# Side-chain preferences at a minibinder interface with an AbiEii/AbiGii family protein

An isoleucine on one strand of the target lies within reach of both helices of the starting binder. It belongs to a nonpolar patch, bordered by polar and charged residues, on a bacterial nucleotidyl transferase of the AbiEii/AbiGii toxin family. The binder is a 63-residue miniprotein.

Target sequence: MKFDPVEICAVLSEESVDFVVLGGFAAVIHGSSLPTEDIDVIPSREWANLERLAHALTRLDAKIRISGDAVATTLDAGFIENMPHMLNLVTKYGDLDLTFTPSGALKDYEAWRAQARQAQLRDGLVVTVASLDDIIASKQAANRPKDQRALPYLESLRDELRRQSNE

Starting binder: MKEEKKEELDNARKDYRQAYGIVQIADEHGEELLTEKEMKIFLKLFKKHAKKYFKLKEEVENL

The two are predicted to dock like this:
């Protein structure tokens, strides 16, 4: 199936999951033209939210993704709680990465939520998206080859958006 | 080629760490998070991706 991050967000939102979109798709929402092949989210680790997340993952037919392998297992709240850093999944709408401790100074959902904003992806679907500043800072800290390639572009995008706001 | 090899290493690192983390957490807890069948699958994946990661790490370090 083709990658459809809007449908992934739709299922998460229908299940009332608390999450912030980050990474490359968050940059696309801010206007980035850089291609992205997965969606990264940081969910709240509150138990009730993990239960709602587990329900959404069942609807998405989510499996654990390790390279080219998809491994079916029970992804209940207990399983998710025991993964402290990340959980990379494949869904019927494409790759979904759960990130609990992204690189950089912002350590959890609450930190990432603090400067996040609302973005409408389609009628009736609004998601919380990390600020472009926080996305850039996280990529600077991670400093992977793909981050090094993306950063000049993202910094230019940020400067253009700031100029448009006359701030 | 050097940039492509480093990217390949980064991807292999992610796969290795996820497989390792799942096996380690399931093994360390008194209650199994995985069935015996699932554990065998993840152990096989852990071994496969550990071999790939450490081979790539050595190759990149020798560039």
């Amino acid at each position: 199936m083709k990658f459809d991050p809007v449908e992934i967000c739709a299922v998460l939102s229908e299940e009332s999951v608390d999450f912030v979109v980050l990474g490359g798709f968050a940059a696309v929402i801010h206007g980035s033209s850089l291609p992205t092949e997965d969606i990264d989210v940081i969910p709240s680790r509150e138990w009730a939210n993990l239960e709602r997340l587990a329900h959404a993952l069942t609807r998405l037919d989510a499996k654990i993704r390790i390279s080219g392998d998809a491994v079916a297992t029970t992804l209940d709240a207990g399983f998710i709680e025991n993964m402290p850093h990340m959980l990379n999944l494949v869904t019927k709408y494409g790759d979904l990465d759960l990130t609990f401790t992204p690189s950089g100074a912002l350590k959890d959902y609450e930190a990432w939520r603090a400067q996040a904003r609302q973005a409408q992806l389609r009628d009736g679907l609004v998601v919380t998206v990390a600020s472009l500043d926080d996305i850039i800072a996280s990529k600077q800290a991670a400093n992977r080859p793909k981050d090094q390639r993306a950063l000049p572009y993202l910094e230019s995008l940020r400067d253009e958006l700031r100029r448009q706001s006359n701030e | 080629m050097k940039e492509e090899k480093k990217e390949e290493l980064d991807n292999a690192r992610k796969d290795y760490r996820q497989a390792y983390g799942i096996v380690q957490i399931a093994d360390e807890h008194g209650e199994e998070l995985l069935t015996e069948k699932e554990m065998k699958i993840f152990l096989k994946l852990f071994k496969k991706h550990a071999k790939k990661y450490f081979k790539l790490k050595e190759e990149v370090e020798n560039l």

All structures and binding changes here are computational predictions, not measurements.

That isoleucine is the target's I66, flanked in the patch by I64 and V71. The binder's first helix runs from the target's basic R144 and R149 to N82 and M83, while its second lies along I66, D69, V71 and T73. Each round mutates the current lead, the best design so far, which is initially the starting binder.

## 1. I41S

Set against the current lead, the I41S variant shows inferior predicted binding. I41, in the binder's second helix, rests against the target's V71, whereas the small, polar serine makes no lasting contact. Binder F42 gains the target's T73 but loses I66, and binder Q18 loses the target's M86. V71 appears to need a nonpolar partner of some size.

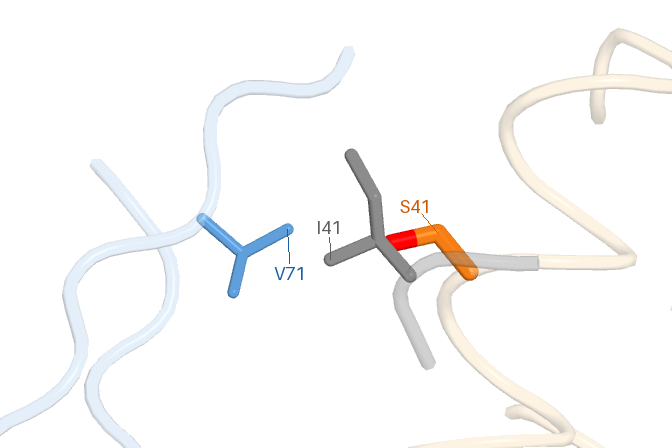
Binder mutation I41S beside target V71, with the old side chain gray, the new one orange and target residues blue. Throughout, dashed lines are the polar contacts of just the one model drawn; only those that persist from model to model count as bonds in the text.

## 2. E7L

E7L loosens the binder's modelled hold on the target. E7, in the first helix, forms a salt bridge with the target's R149. Leucine cannot pair with that charge and finds no stable contact in exchange, which probably accounts for the loss.

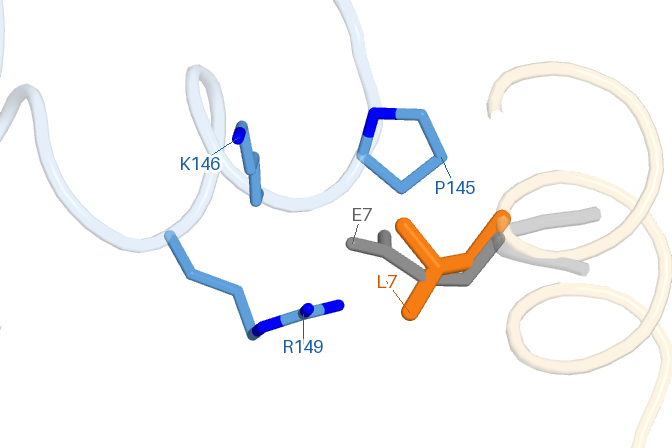
E7L shown with target residues P145, K146 and R149.

## 3. L34F

For the L34F variant, we would expect weaker binding than the current lead's. L34, in the loop between the binder's helices, only grazes the target's T73 and F79. The variant cannot be placed reliably, so its contacts offer no explanation, though a rigid aromatic ring may fit poorly in the space leucine occupies.

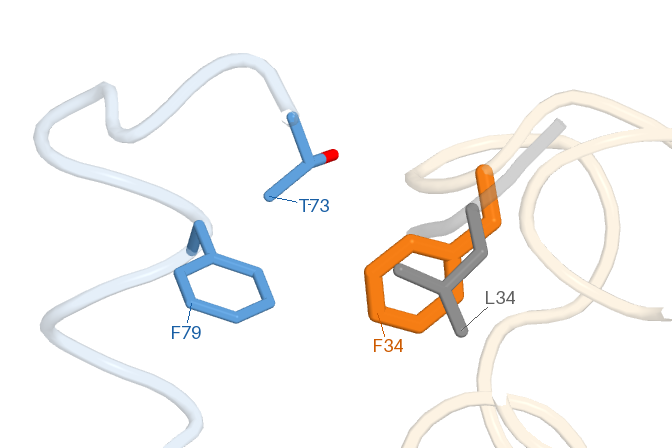
L34F shown with target residues T73 and F79.

## 4. F42L

Modelling suggests that the binder loses much of its affinity upon F42L. From the second helix, F42 spans the target's I64, I66 and V71, and with leucine the binding arrangement becomes uncertain. Since both side chains are hydrophobic, the breadth and flat shape of the ring are likely what suit this patch.

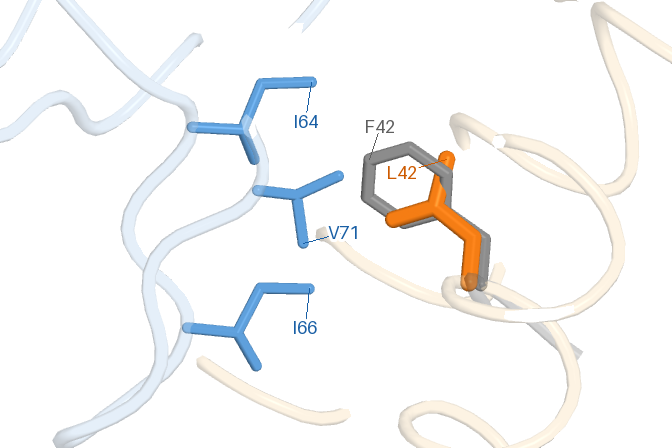
F42L shown with target residues I64, I66 and V71.

## 5. L45H

Our model suggests that L45H severely hinders recognition of the target. L45, a turn beyond F42, lightly brushes the target's I66, D69 and V71. No dependable complex emerges with histidine, whose polar ring may be ill suited to the edge of a nonpolar patch.

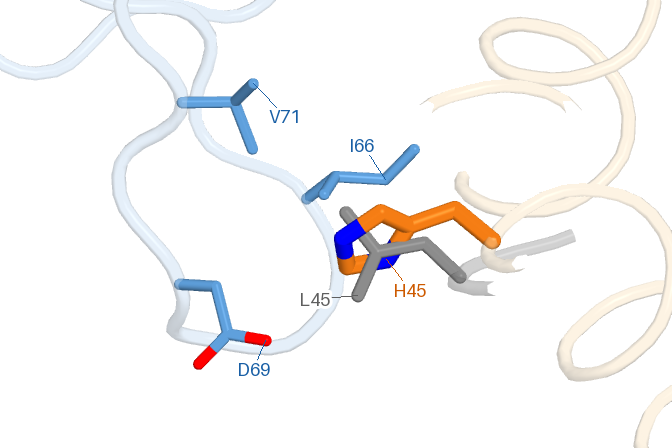
L45H shown with target residues I66, D69 and V71.

## 6. L34A

The L34A variant is predicted to bind far worse. Alanine removes most of the loop side chain that skims the target's T73 and F79, and the binder's placement becomes unreliable. With phenylalanine also unfavorable, the position seems to need leucine's size and shape. So light a contact hardly explains so large a loss, and L34 may also support the binder's own loop.

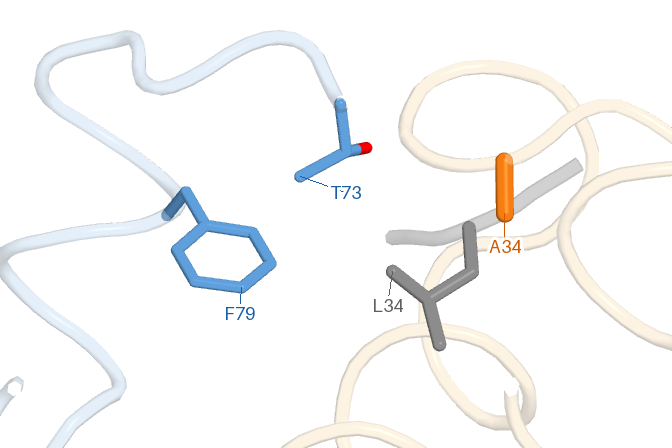
L34A shown with target residues T73 and F79.

## 7. L45K

Compared with the current lead, L45K gives greatly inferior computed binding. Lysine might in principle pair with the target's D69, but the model finds no trustworthy pose. As with histidine, a polar group seems a poor replacement for leucine beside the target's I66 and V71.

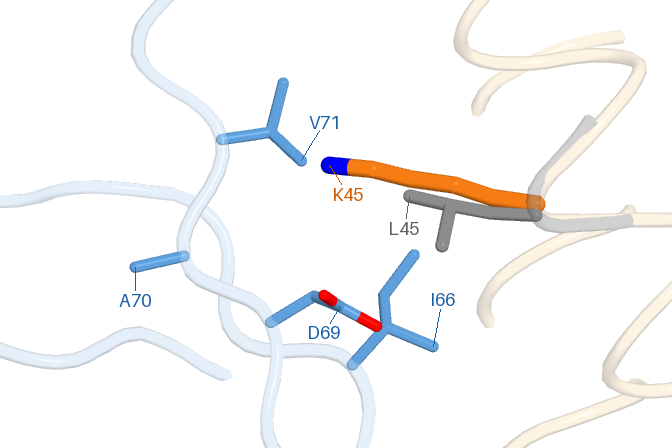
The L45K variant laid onto the earlier design's pose, with target residues I66, D69, A70 and V71.

## 8. L45I

L45I leaves the predicted hold on the target looser. Isoleucine sits more firmly against the target's I66 and D69 than leucine does, and binder H49 gains a hydrogen bond to D69, so the contacts do not explain the decline. The penalty is smaller than for histidine or lysine, suggesting that the position needs both nonpolar character and leucine's shape. Isoleucine branches nearer the backbone and is generally less comfortable in a helix.

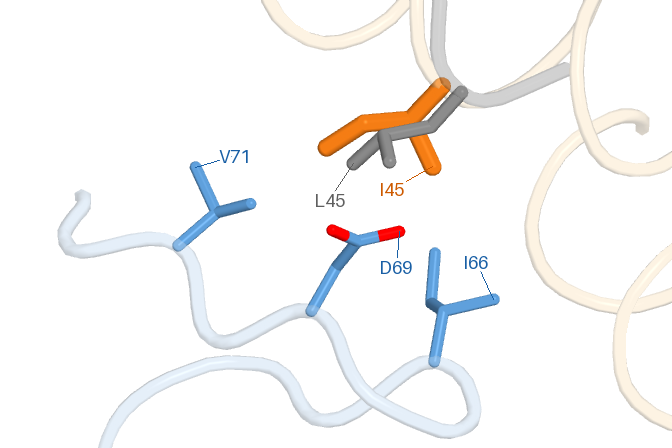
L45I shown with target residues I66, D69 and V71.

## 9. E38R

We would expect E38R to bind more weakly than the current lead. E38, early in the second helix, lies against the target's T73 and hydrogen-bonds to it. Arginine is longer, oppositely charged and a donor where glutamate is an acceptor. Losing that bond is a plausible cause, although the variant's position is too uncertain to confirm it.

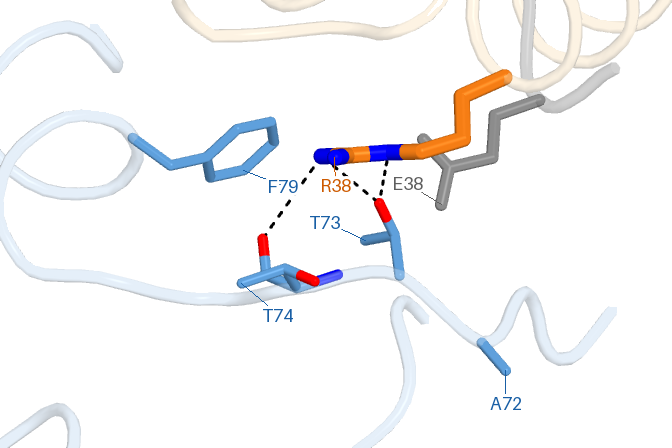
E38R shown with target residues A72, T73, T74 and F79.

## 10. Q18T

Upon Q18T, the modelled affinity falls sharply. Q18 reaches from the first helix to hydrogen-bond with the target's backbone at R65 and N88, while resting on M86 and N88. The threonine variant has no well-defined binding mode. Its hydroxyl probably falls short of the backbone groups that glutamine's longer amide can reach.

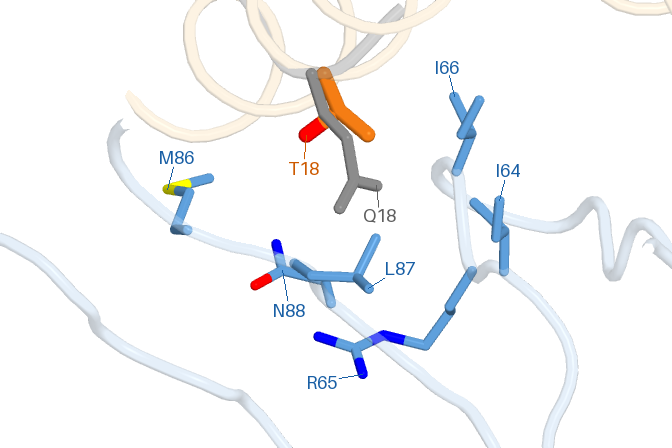
Q18T shown with target residues I64, R65, I66, M86, L87 and N88.

## 11. E3V

The model indicates that E3V has little effect on recognition. Near the start of the first helix, a salt bridge to the target's R149 gives way to valine lying against P145. Binder E7 also gains P145, and binder I22 gains the target's F79. The new packing may offset the lost charge pair, particularly as E7 still serves R149. The mutation is not carried forward.

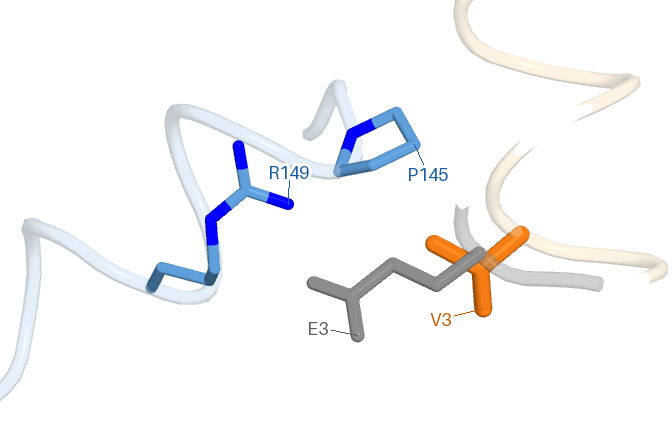
E3V shown with target residues P145 and R149.

## 12. H49R

With H49R, the binder is predicted to bind much worse. H49, in the second helix, leans on the target's I66, and the arginine variant cannot be docked with confidence. A compact ring may cover this isoleucine better than a long, charged chain, even with the target's acidic D69 nearby.

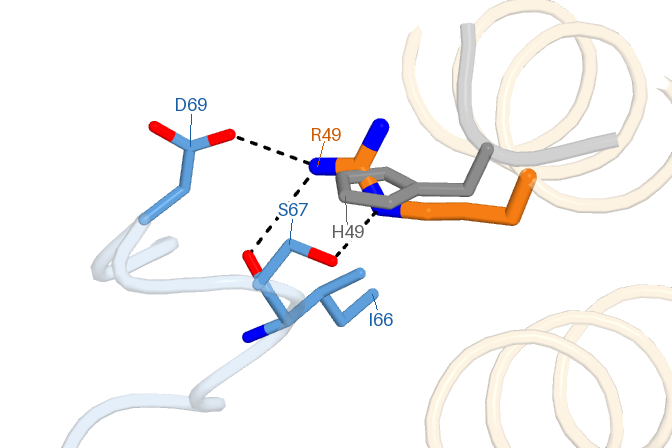
H49R shown with target residues I66, S67 and D69.

## 13. D15L

Measured against the current lead only in the model, D15L proves inferior in binding. D15, in the first helix, touches the target's I66 and S67 and hydrogen-bonds to the S67 backbone. Leucine keeps no consistent contact, and the binder adopts a different pose. The aspartate's hydrogen bond therefore seems to help fix the helix in place.

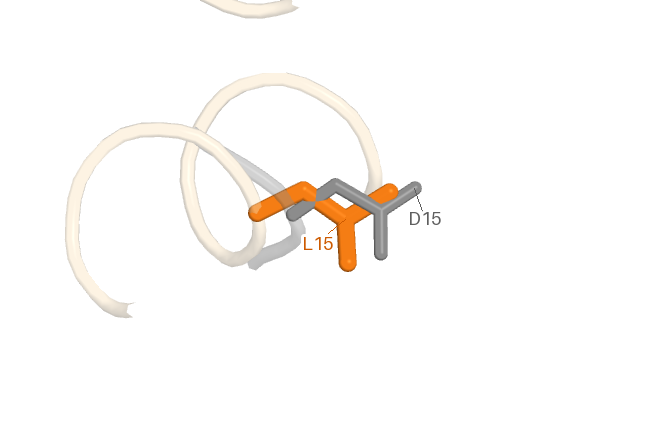
D15L with the old binder laid onto the new pose, where no target residue is close enough to be drawn.

## 14. K14R

K14R tightens the predicted hold on the target, and the variant becomes the current lead. K14, in the first helix, sits near the target's like-charged R144 and K146, and arginine likewise sits near R65 and K146. These contacts do not explain the gain. Arginine does spread its charge more widely and offers more hydrogen-bond donors, which may help in such polar surroundings.

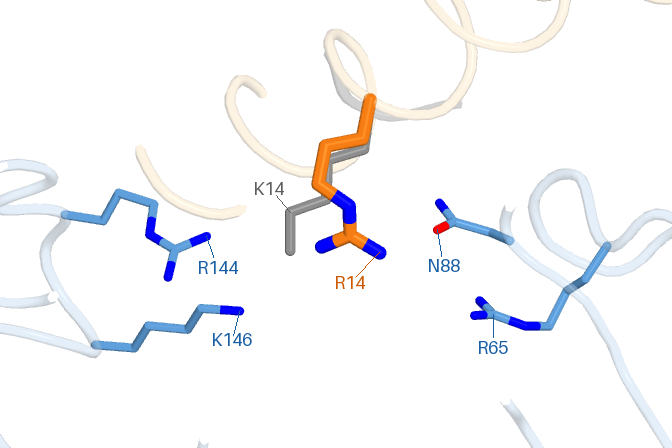
K14R shown with target residues R65, N88, R144 and K146.

## 15. G21D

For G21D, added to K14R, we would expect stronger binding than the current lead's, and the mutation is kept. G21, in the first helix, scarcely reaches the target's M83, whereas aspartate settles against P84 and hydrogen-bonds to H85. Binder I25 and L34 lose contact with the target's F79, and binder L33 with G78. The new grip on the P84–H85 loop apparently outweighs these losses, and replacing glycine may also steady the helix.

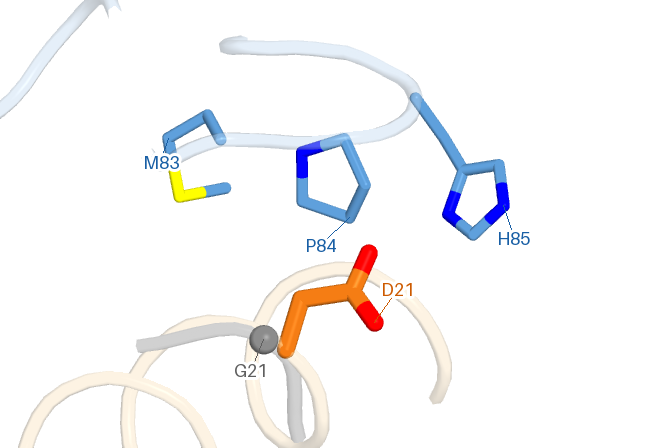
G21D shown with target residues M83, P84 and H85.

## 16. R17K

Modelling suggests that the binder roughly retains its affinity upon R17K. R17, in the first helix, lies on the target's M86. Lysine keeps that contact and adds H85, while binder R14 loses a hydrogen bond to the target's N88. Either long, basic side chain seems able to cover the methionine, and the current lead keeps R17.

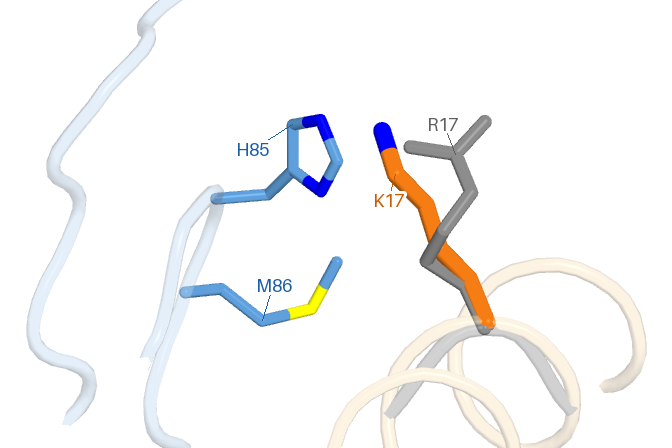
R17K shown with target residues H85 and M86.

## The resulting design

The best design carries K14R and G21D. Its interface is modelled with confidence, and its predicted binding is far better than the starting binder's.

Final binder: MKEEKKEELDNARRDYRQAYDIVQIADEHGEELLTEKEMKIFLKLFKKHAKKYFKLKEEVENL

In this complex, binder R14 hydrogen-bonds to the target's N88 and forms a salt bridge with D97, while lying near the like-charged R144. These partners offer a possible reason for arginine's advantage, although neither contact appears in the model of K14R alone.

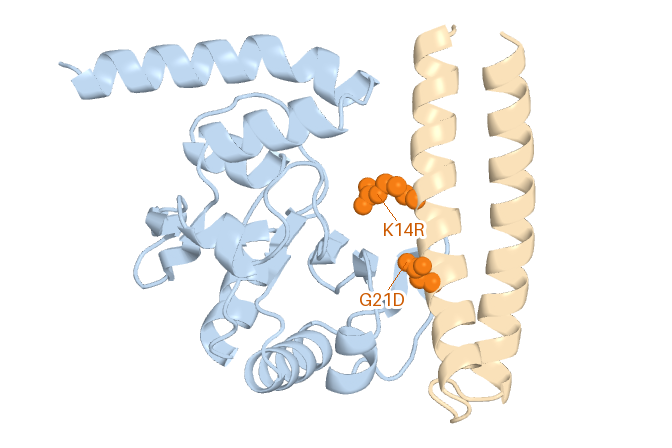
The whole final complex, with the target pale blue, the binder pale orange and the side chains that differ from the start as orange spheres.

## What the target asks of a binder

Over the target's I64, I66 and V71, the predictions favor closely fitted side chains on the binder's second helix: a broad aromatic ring at 42, a sizeable nonpolar group at 41, leucine at 45 and histidine at 49. Leucine is also preferred at loop position 34, despite its slight contact with the target.

Around this patch, they favor polar groups of the right reach. Binder Q18 and D15 bond to the target's backbone, D21 to H85 and E38 to T73, while an acid at 7 pairs with R149 and arginine outperforms lysine at 14. Position 3 tolerates valine, and position 17 accepts lysine.

The changes to avoid, by these predictions, are shrinking the side chains at 18, 34, 41 or 42, putting a ring at 34, and replacing the acids at 7 or 15 with leucine. Arginine at 38 or 49 is also disfavored, as are polar or β-branched residues at 45.